The target is a thioesterase from Aliidongia.

Target sequence: MTEKLAVITPHPSAFNEAVGLRLVDWIEGRATVELDVTGDHLNRSGYVHGGVLMTLIDVACGYAGTWSPTAEGARLCVTLDLTTSFVAPACGGRLTTVATVTGGGRKIYFARAEVRDEAGQLLAMGQGSFRYR

Starting minibinder sequence: SEDLKEELREAIEEAVDVIMELIEAADDDGDDDEEERKQIRRALLQNYRQYFRRFLKAQNEDEDNYKKVIAQLKQQVAVRRAALRNQ

The predicted pose of the binder on its target:
Amino acid sequence: MTEKLAVITPHPSAFNEAVGLRLVDWIEGRATVELDVTGDHLNRSGYVHGGVLMTLIDVACGYAGTWSPTAEGARLCVTLDLTTSFVAPACGGRLTTVATVTGGGRKIYFARAEVRDEAGQLLAMGQGSFRYR
Amino acid sequence: SEDLKEELREAIEEAVDVIMELIEAADDDGDDDEEERKQIRRALLQNYRQYFRRFLKAQNEDEDNYKKVIAQLKQQVAVRRAALRNQ
């Protein structure tokens, strides 16, 4: 049975709030982030901006490796490397990003993430290396 | 083709080695745990191999996408090595 922490997070960054990112599930090694697409997320062609998809991936991967059962054990991280690949365009609706830790050591961890639309279609995928602070 | 798959494998290995260099450069701790380093490299290599396999499969394993991925990895290596020399 997967242990679920109530959505108790470090204070969301001003950046995450400005973009509209919501952490909706957070357990050890895994995080789910949602975004309800608005016009502010679109490029000139009417598709979700690639940078928004990259941000979803980066933020979800950051959460995935920094879960703690207590606020006192909460950790911070910095992104060392992020690789993002775009699979299909999106122009609206709710985007869901699931990130999982895929390895690491005491000082660093690796995570991957996938961004999907409401139909479950893969829109973007990514992975990165993160250093604990 | 088999040649492109081997070229991709080699490009991934080189990209992973550069990421390992970045990780080690950021670590001023001086920890000599060589077994941990090997485990980290193996996990990162496996992760990169799985990642590009999934991406290329989602793109119908088109040879043009193989070539683009290989070129991106090689450019990534070159840029990162230049940055490491300047830092």

All structures and changes in binding described here are computational predictions, not measurements.

## Gln59→Leu

The swap Gln59→Leu, in the binder's helix 2, is predicted to be strongly beneficial. Both side chains only graze target Phe86 and Val87, but neighbouring binder Ala58 now rests against Val87. Leucine may suit this nonpolar patch better than a polar amide, helping the helix settle. This mutant becomes the current lead.

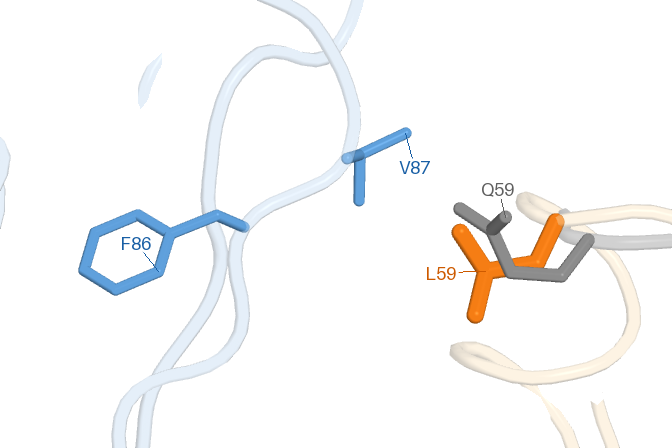
Gln59→Leu beside target Phe86 and Val87, with the old side chain gray, the new one orange and target residues blue. Each close-up shows one of several predicted models, with close polar atoms joined by dashes; the text counts only contacts that most of the models share.

## Asp31→Glu

In a binder loop, Asp31→Glu is predicted to be neutral. Aspartate forms a salt bridge with target Arg106, whereas the longer glutamate finds no lasting partner. That bridge apparently contributes little, and the current lead keeps Asp31.

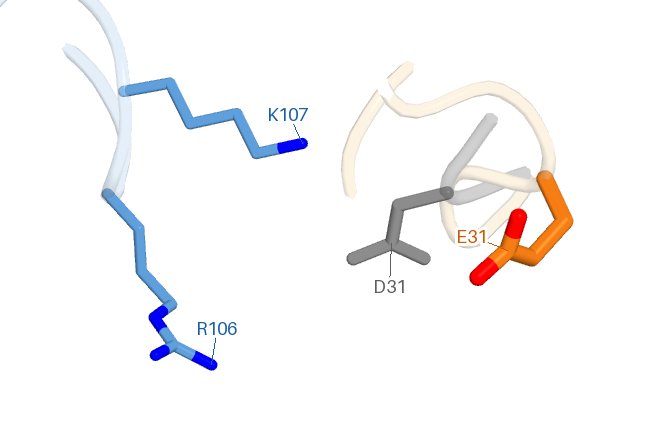
Asp31→Glu near target Arg106 and Lys107.

## Phe55→Pro

The helix 2 mutant Phe55→Pro underperforms severely in silico. Phenylalanine covers target Ser85, Val87 and Met125; with proline, the binder cannot be placed reliably. Proline removes the aromatic ring and lacks the backbone NH that a helix uses for hydrogen bonding, so both packing and fold may suffer. The swap is dropped.

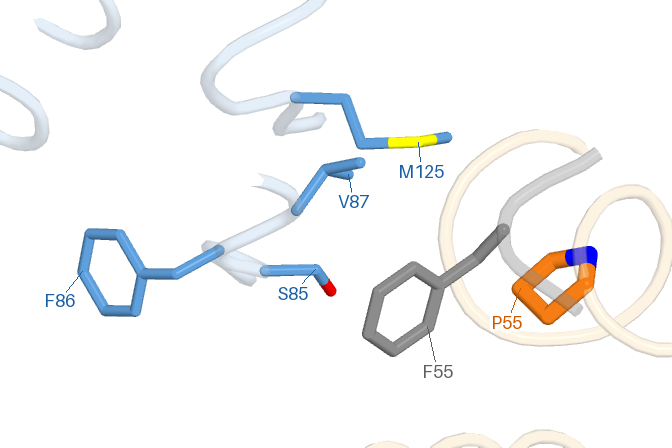
Phe55→Pro overlaid on the earlier pose, with target Ser85, Val87 and Met125.

## Tyr51→Asn

Tyr51→Asn, a turn earlier in helix 2, is predicted to be highly damaging. Tyrosine lies across target Thr83, Met125, Gly126 and Gln127, hydrogen bonding to the Ser85 side chain and the backbones of Ser85 and Met125. The mutant has no dependable binding mode, probably because asparagine, though polar, is too short to span these strands. Tyr51 stays.

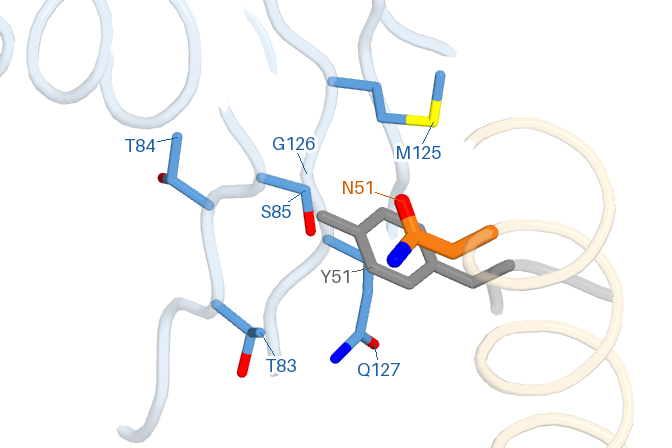
Tyr51→Asn with target Thr83, Ser85, Met125, Gly126 and Gln127.

## Gln50→Glu

In helix 2, Gln50→Glu is predicted to be advantageous. Glutamine has no persistent contact, while glutamate just reaches target Arg112. Attraction between opposite charges is a plausible cause, even without a settled salt bridge. Glu50 joins Leu59 in the current lead.

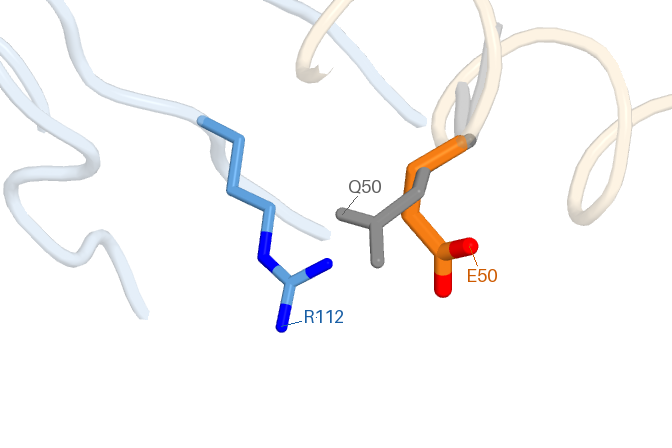
Gln50→Glu near target Arg112.

## Ala43→Ile

Ala43→Ile, also in helix 2, outperforms the current lead in silico. Either residue touches target Phe110, but isoleucine offers the ring more nonpolar surface. Elsewhere, binder Ile23 gains packing against target Ile108, binder Ile40 meets target Gly104, and binder Glu36 forms a salt bridge with target Arg106. The larger side chain seems to seat this whole region better, and it is carried forward.

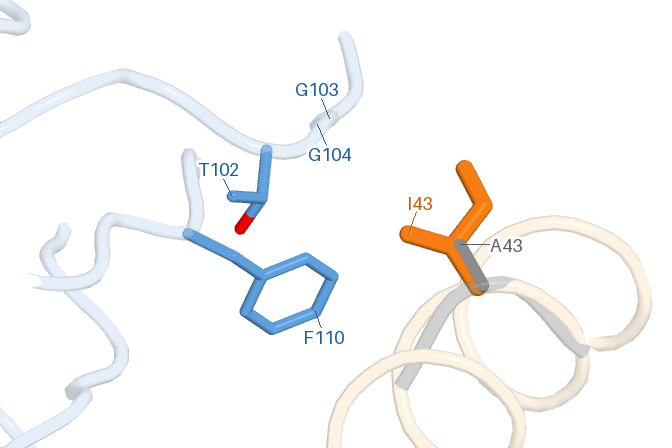
Ala43→Ile with target Thr102, Gly104 and Phe110.

## Phe55→Lys

Phe55→Lys is predicted to be strongly deleterious. Lysine still lies against target Ser85 and Met125 and adds a hydrogen bond to Ser85, but target Val87 loses its packing with binder positions 55 and 58. A likely cost is the placing of a charge on a largely nonpolar patch. The current lead retains phenylalanine.

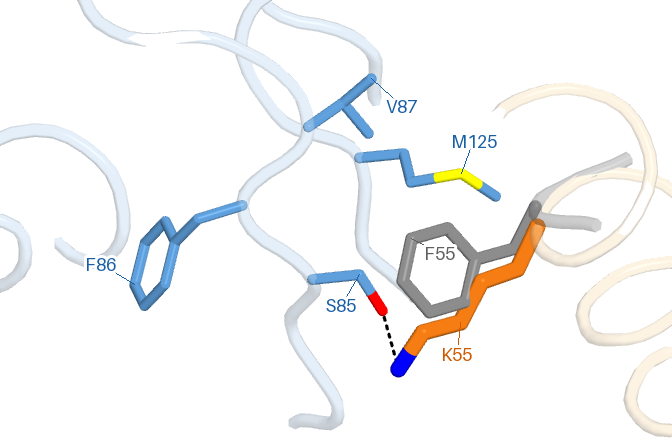
Phe55→Lys beside target Ser85, Val87 and Met125.

## Lys38→Gln

The helix 2 swap Lys38→Gln makes no appreciable difference in silico. Neither residue engages the target consistently, which probably explains why removing the charge matters so little. The swap is not kept.

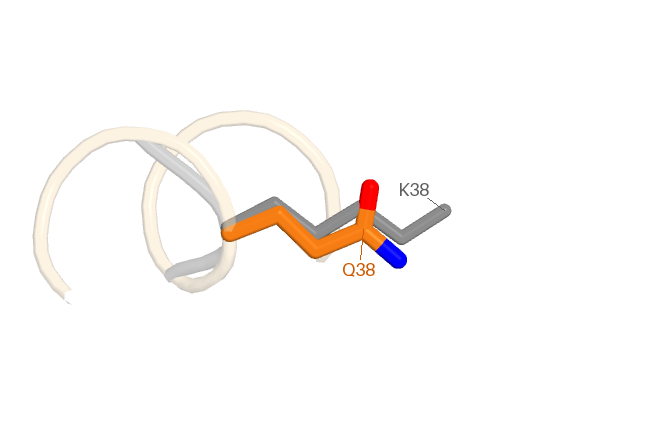
Lys38→Gln, with no target residue close enough to show.

## Tyr51→Leu

Tyr51→Leu underperforms by a wide margin in silico. Leucine still meets target Met125, Gly126 and Gln127, but gives up Thr83, Ser85 and all of tyrosine's hydrogen bonds. Binder Tyr48 and Arg54 gain some packing, while binder Ile40 and Phe55 lose some. Taken with the asparagine mutant, this suggests that the site needs both the ring's reach and its hydroxyl, and Tyr51 remains.

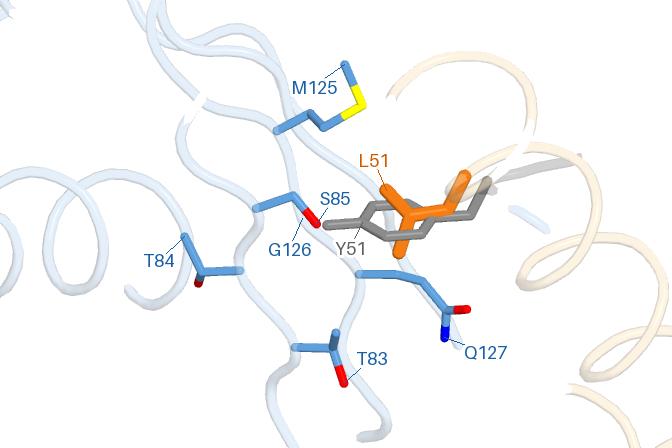
Tyr51→Leu with target Thr83, Ser85, Met125, Gly126 and Gln127.

## Arg80→Ser

In helix 3, Arg80→Ser is predicted to be deleterious. Arginine forms a salt bridge with target Asp81 that the short, uncharged serine cannot replace, and binder Ile23 also slips off target Ile108. This charge pair appears to matter, and the current lead keeps it.

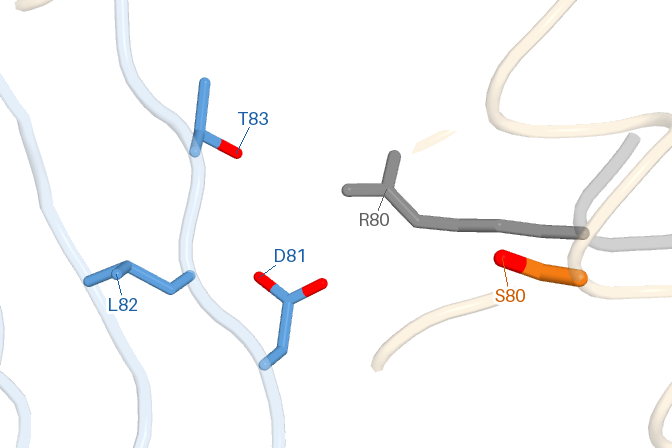
Arg80→Ser near target Asp81, Leu82 and Thr83.

## Leu22→Phe

The helix 1 swap Leu22→Phe is predicted to be damaging. Leucine only brushes target Asp81, and phenylalanine holds no stable contact. So small a change in contacts does not explain the result. The mutant is set aside.

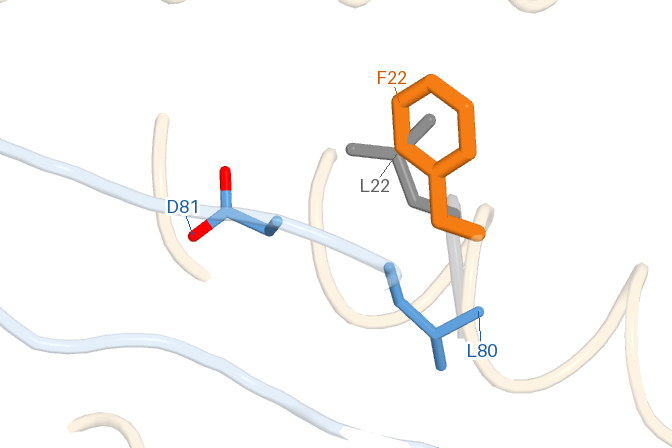
Leu22→Phe near target Leu80 and Asp81.

## Glu36→Leu

Glu36→Leu, early in helix 2, underperforms in silico. Glutamate holds target Arg106 through a salt bridge and a hydrogen bond to its backbone; leucine's side chain can form neither. Binder Ile40 also loses target Gly104, and binder Asn47 its bond to the backbone of target Thr102. A new hydrogen bond from binder Tyr48 to target Asp81 apparently fails to compensate, so Glu36 stays.

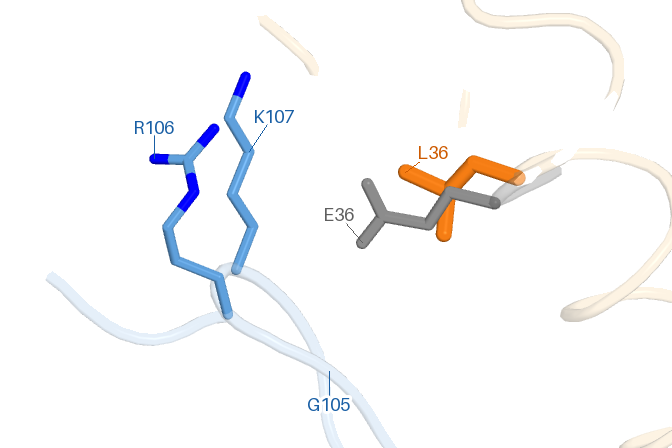
Glu36→Leu beside target Gly105, Arg106 and Lys107.

## Ile19→Glu

In helix 1, Ile19→Glu is predicted to be tolerated. Like isoleucine, glutamate sits against target Asp81, now bringing like charges together, but it adds a hydrogen bond to target Ser129. Binder Gln76 bonds to target Thr83 and binder Arg80 packs against Asp81, while binder Tyr48 releases target Thr83 and Gln127. Gains and losses seem to cancel, leaving the current lead unchanged.

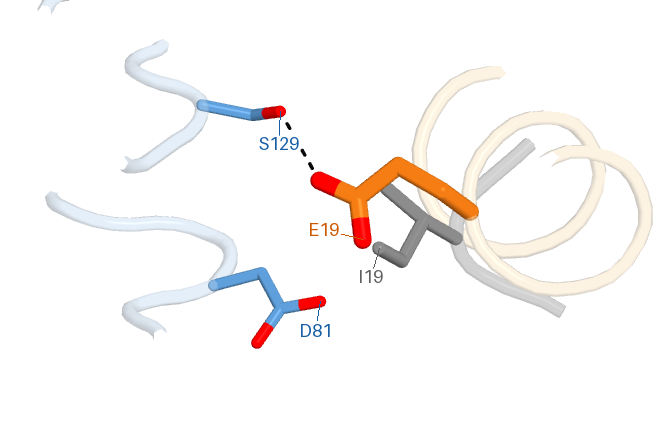
Ile19→Glu with target Asp81 and Ser129.

## Phe55→Leu

Phe55→Leu is predicted to be neutral. Leucine preserves the packing against target Ser85 and Met125, although binder positions 55 and 58 both lose target Val87. Lysine loses the same contacts and fares far worse, which points to nonpolar character mattering more here than the ring itself. With no gain, the swap is not adopted.

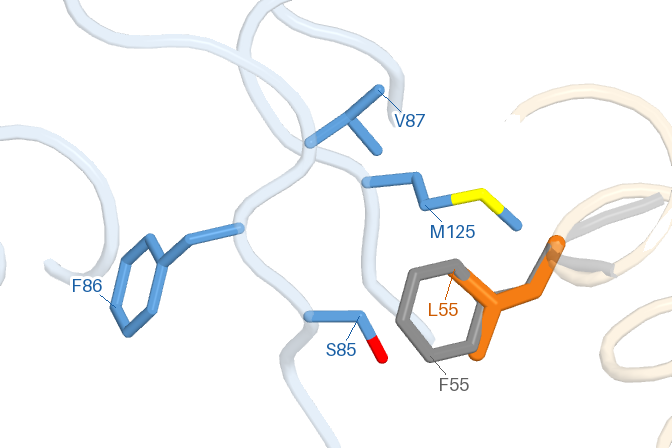
Phe55→Leu beside target Ser85, Val87 and Met125.

## Val18→Ala

The helix 1 mutant Val18→Ala roughly matches the current lead in silico. Neither side chain makes lasting contact with the target. Binder Ile23 leaves target Ile108 and binder Arg54 approaches the like-charged target Arg116, apparently at little net cost. Val18 is retained.

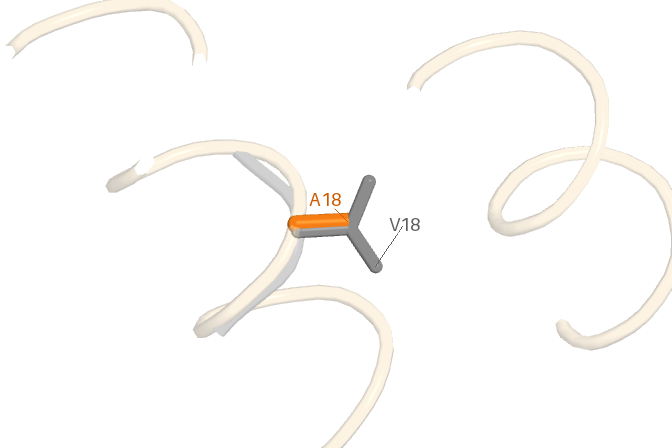
Val18→Ala, with no target residue near enough to draw.

## Asp27→Thr

The loop swap Asp27→Thr is predicted to be tolerated. The salt bridge to target Lys107 disappears, but threonine hydrogen bonds to that residue through its own backbone and lies against both it and target Arg131. The exchange looks about even, and Asp27 stays.

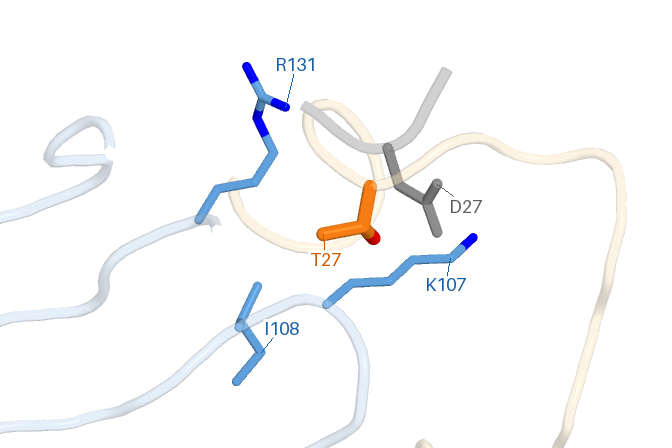
Asp27→Thr with target Lys107, Ile108 and Arg131.

## Ala26→Val

At the end of helix 1, Ala26→Val is predicted to be deleterious. Both residues touch target Leu80 and bond through their backbone to target Arg131, and binder Tyr48 even gains a hydrogen bond to target Asp81. The contacts leave the loss unexplained, though β-branched valine may crowd the site or suit the helix less well. Alanine is kept.

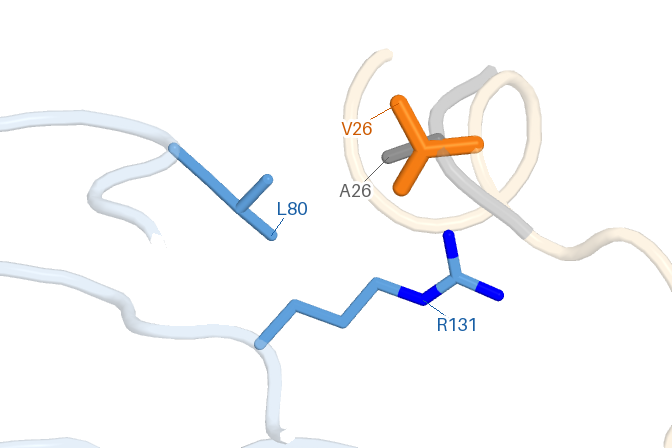
Ala26→Val beside target Leu80 and Arg131.

## Ile19→Lys

Ile19→Lys underperforms the current lead in silico. Lysine replaces isoleucine's packing against target Asp81 with a salt bridge and hydrogen bonds to target Ser129. However, binder Ala26 loses target Leu80, and binder Tyr48 its bond to target Thr83. The glutamate mutant tolerates the latter loss, so the cause may be the lost Leu80 packing or competition with binder Arg80 for Asp81. The swap is discarded.

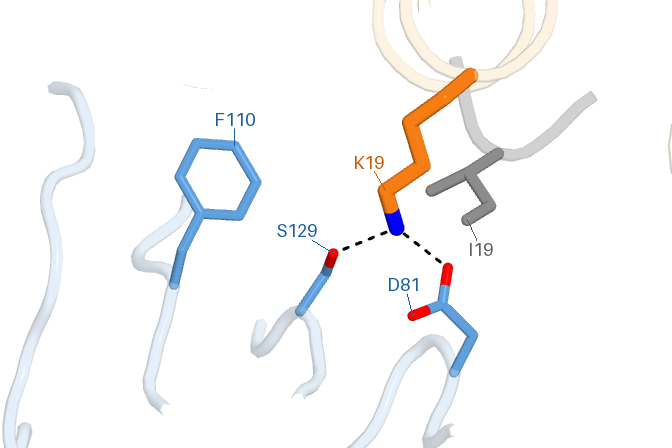
Ile19→Lys with target Asp81, Phe110 and Ser129.

## Ala58→Trp

In helix 2, Ala58→Trp is predicted to be severely damaging. Alanine's methyl group fits against target Val87, whereas tryptophan lies against target Leu122 instead. The indole is probably too bulky for the close approach that alanine allows, and the swap is rejected.

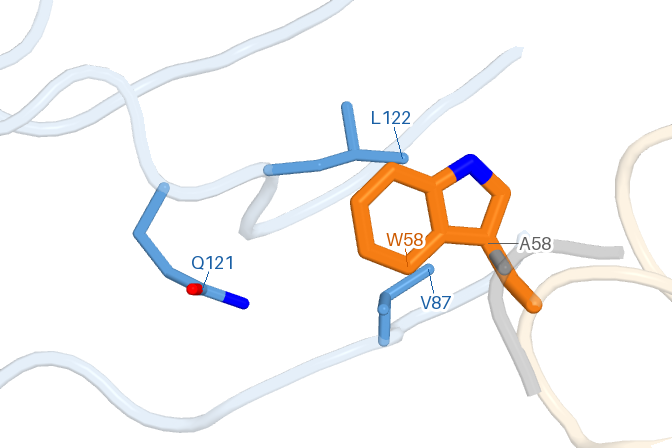
Ala58→Trp with target Val87, Gln121 and Leu122.

## What the predictions favor

The best design overall carries Ala43→Ile/Gln50→Glu/Gln59→Leu and far outperforms the starting binder in silico.

Final sequence: SEDLKEELREAIEEAVDVIMELIEAADDDGDDDEEERKQIRRILLQNYREYFRRFLKALNEDEDNYKKVIAQLKQQVAVRRAALRNQ

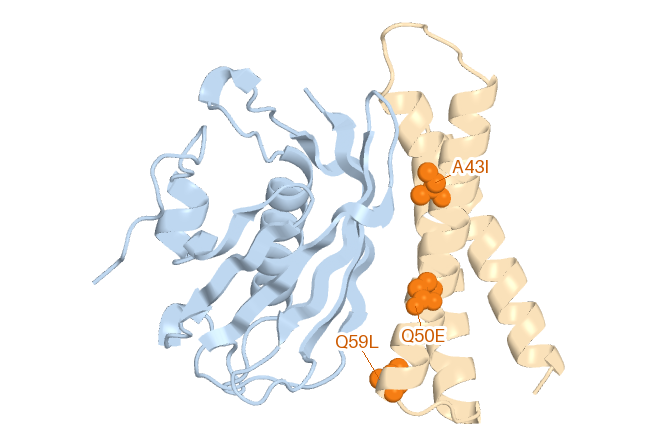
The final complex, with the target pale blue, the binder pale orange and the changed side chains as orange spheres.

The predictions favor a binder that lays helix 2 across the target's strands, with Tyr51 supplying both broad packing and hydrogen bonds to target Ser85 and Met125. Around target Val87, they favor nonpolar binder residues: phenylalanine or leucine at 55, a small alanine at 58 and leucine at 59. Target Phe110 is covered by binder Ile23, Ile40, Ile43 and Leu44, with isoleucine preferred to alanine at 43.

Around this core, the predictions favor complementary charges: binder Glu36 with target Arg106, binder Arg80 with target Asp81, and binder Glu50 near target Arg112. The loop salt bridges from binder positions 27 and 31 appear individually more forgiving. The binder changes to avoid are asparagine or leucine at 51, proline or lysine at 55, added bulk at 22, 26 or 58, loss of the charge at 36 or 80, and lysine at 19 despite the salt bridge it offers.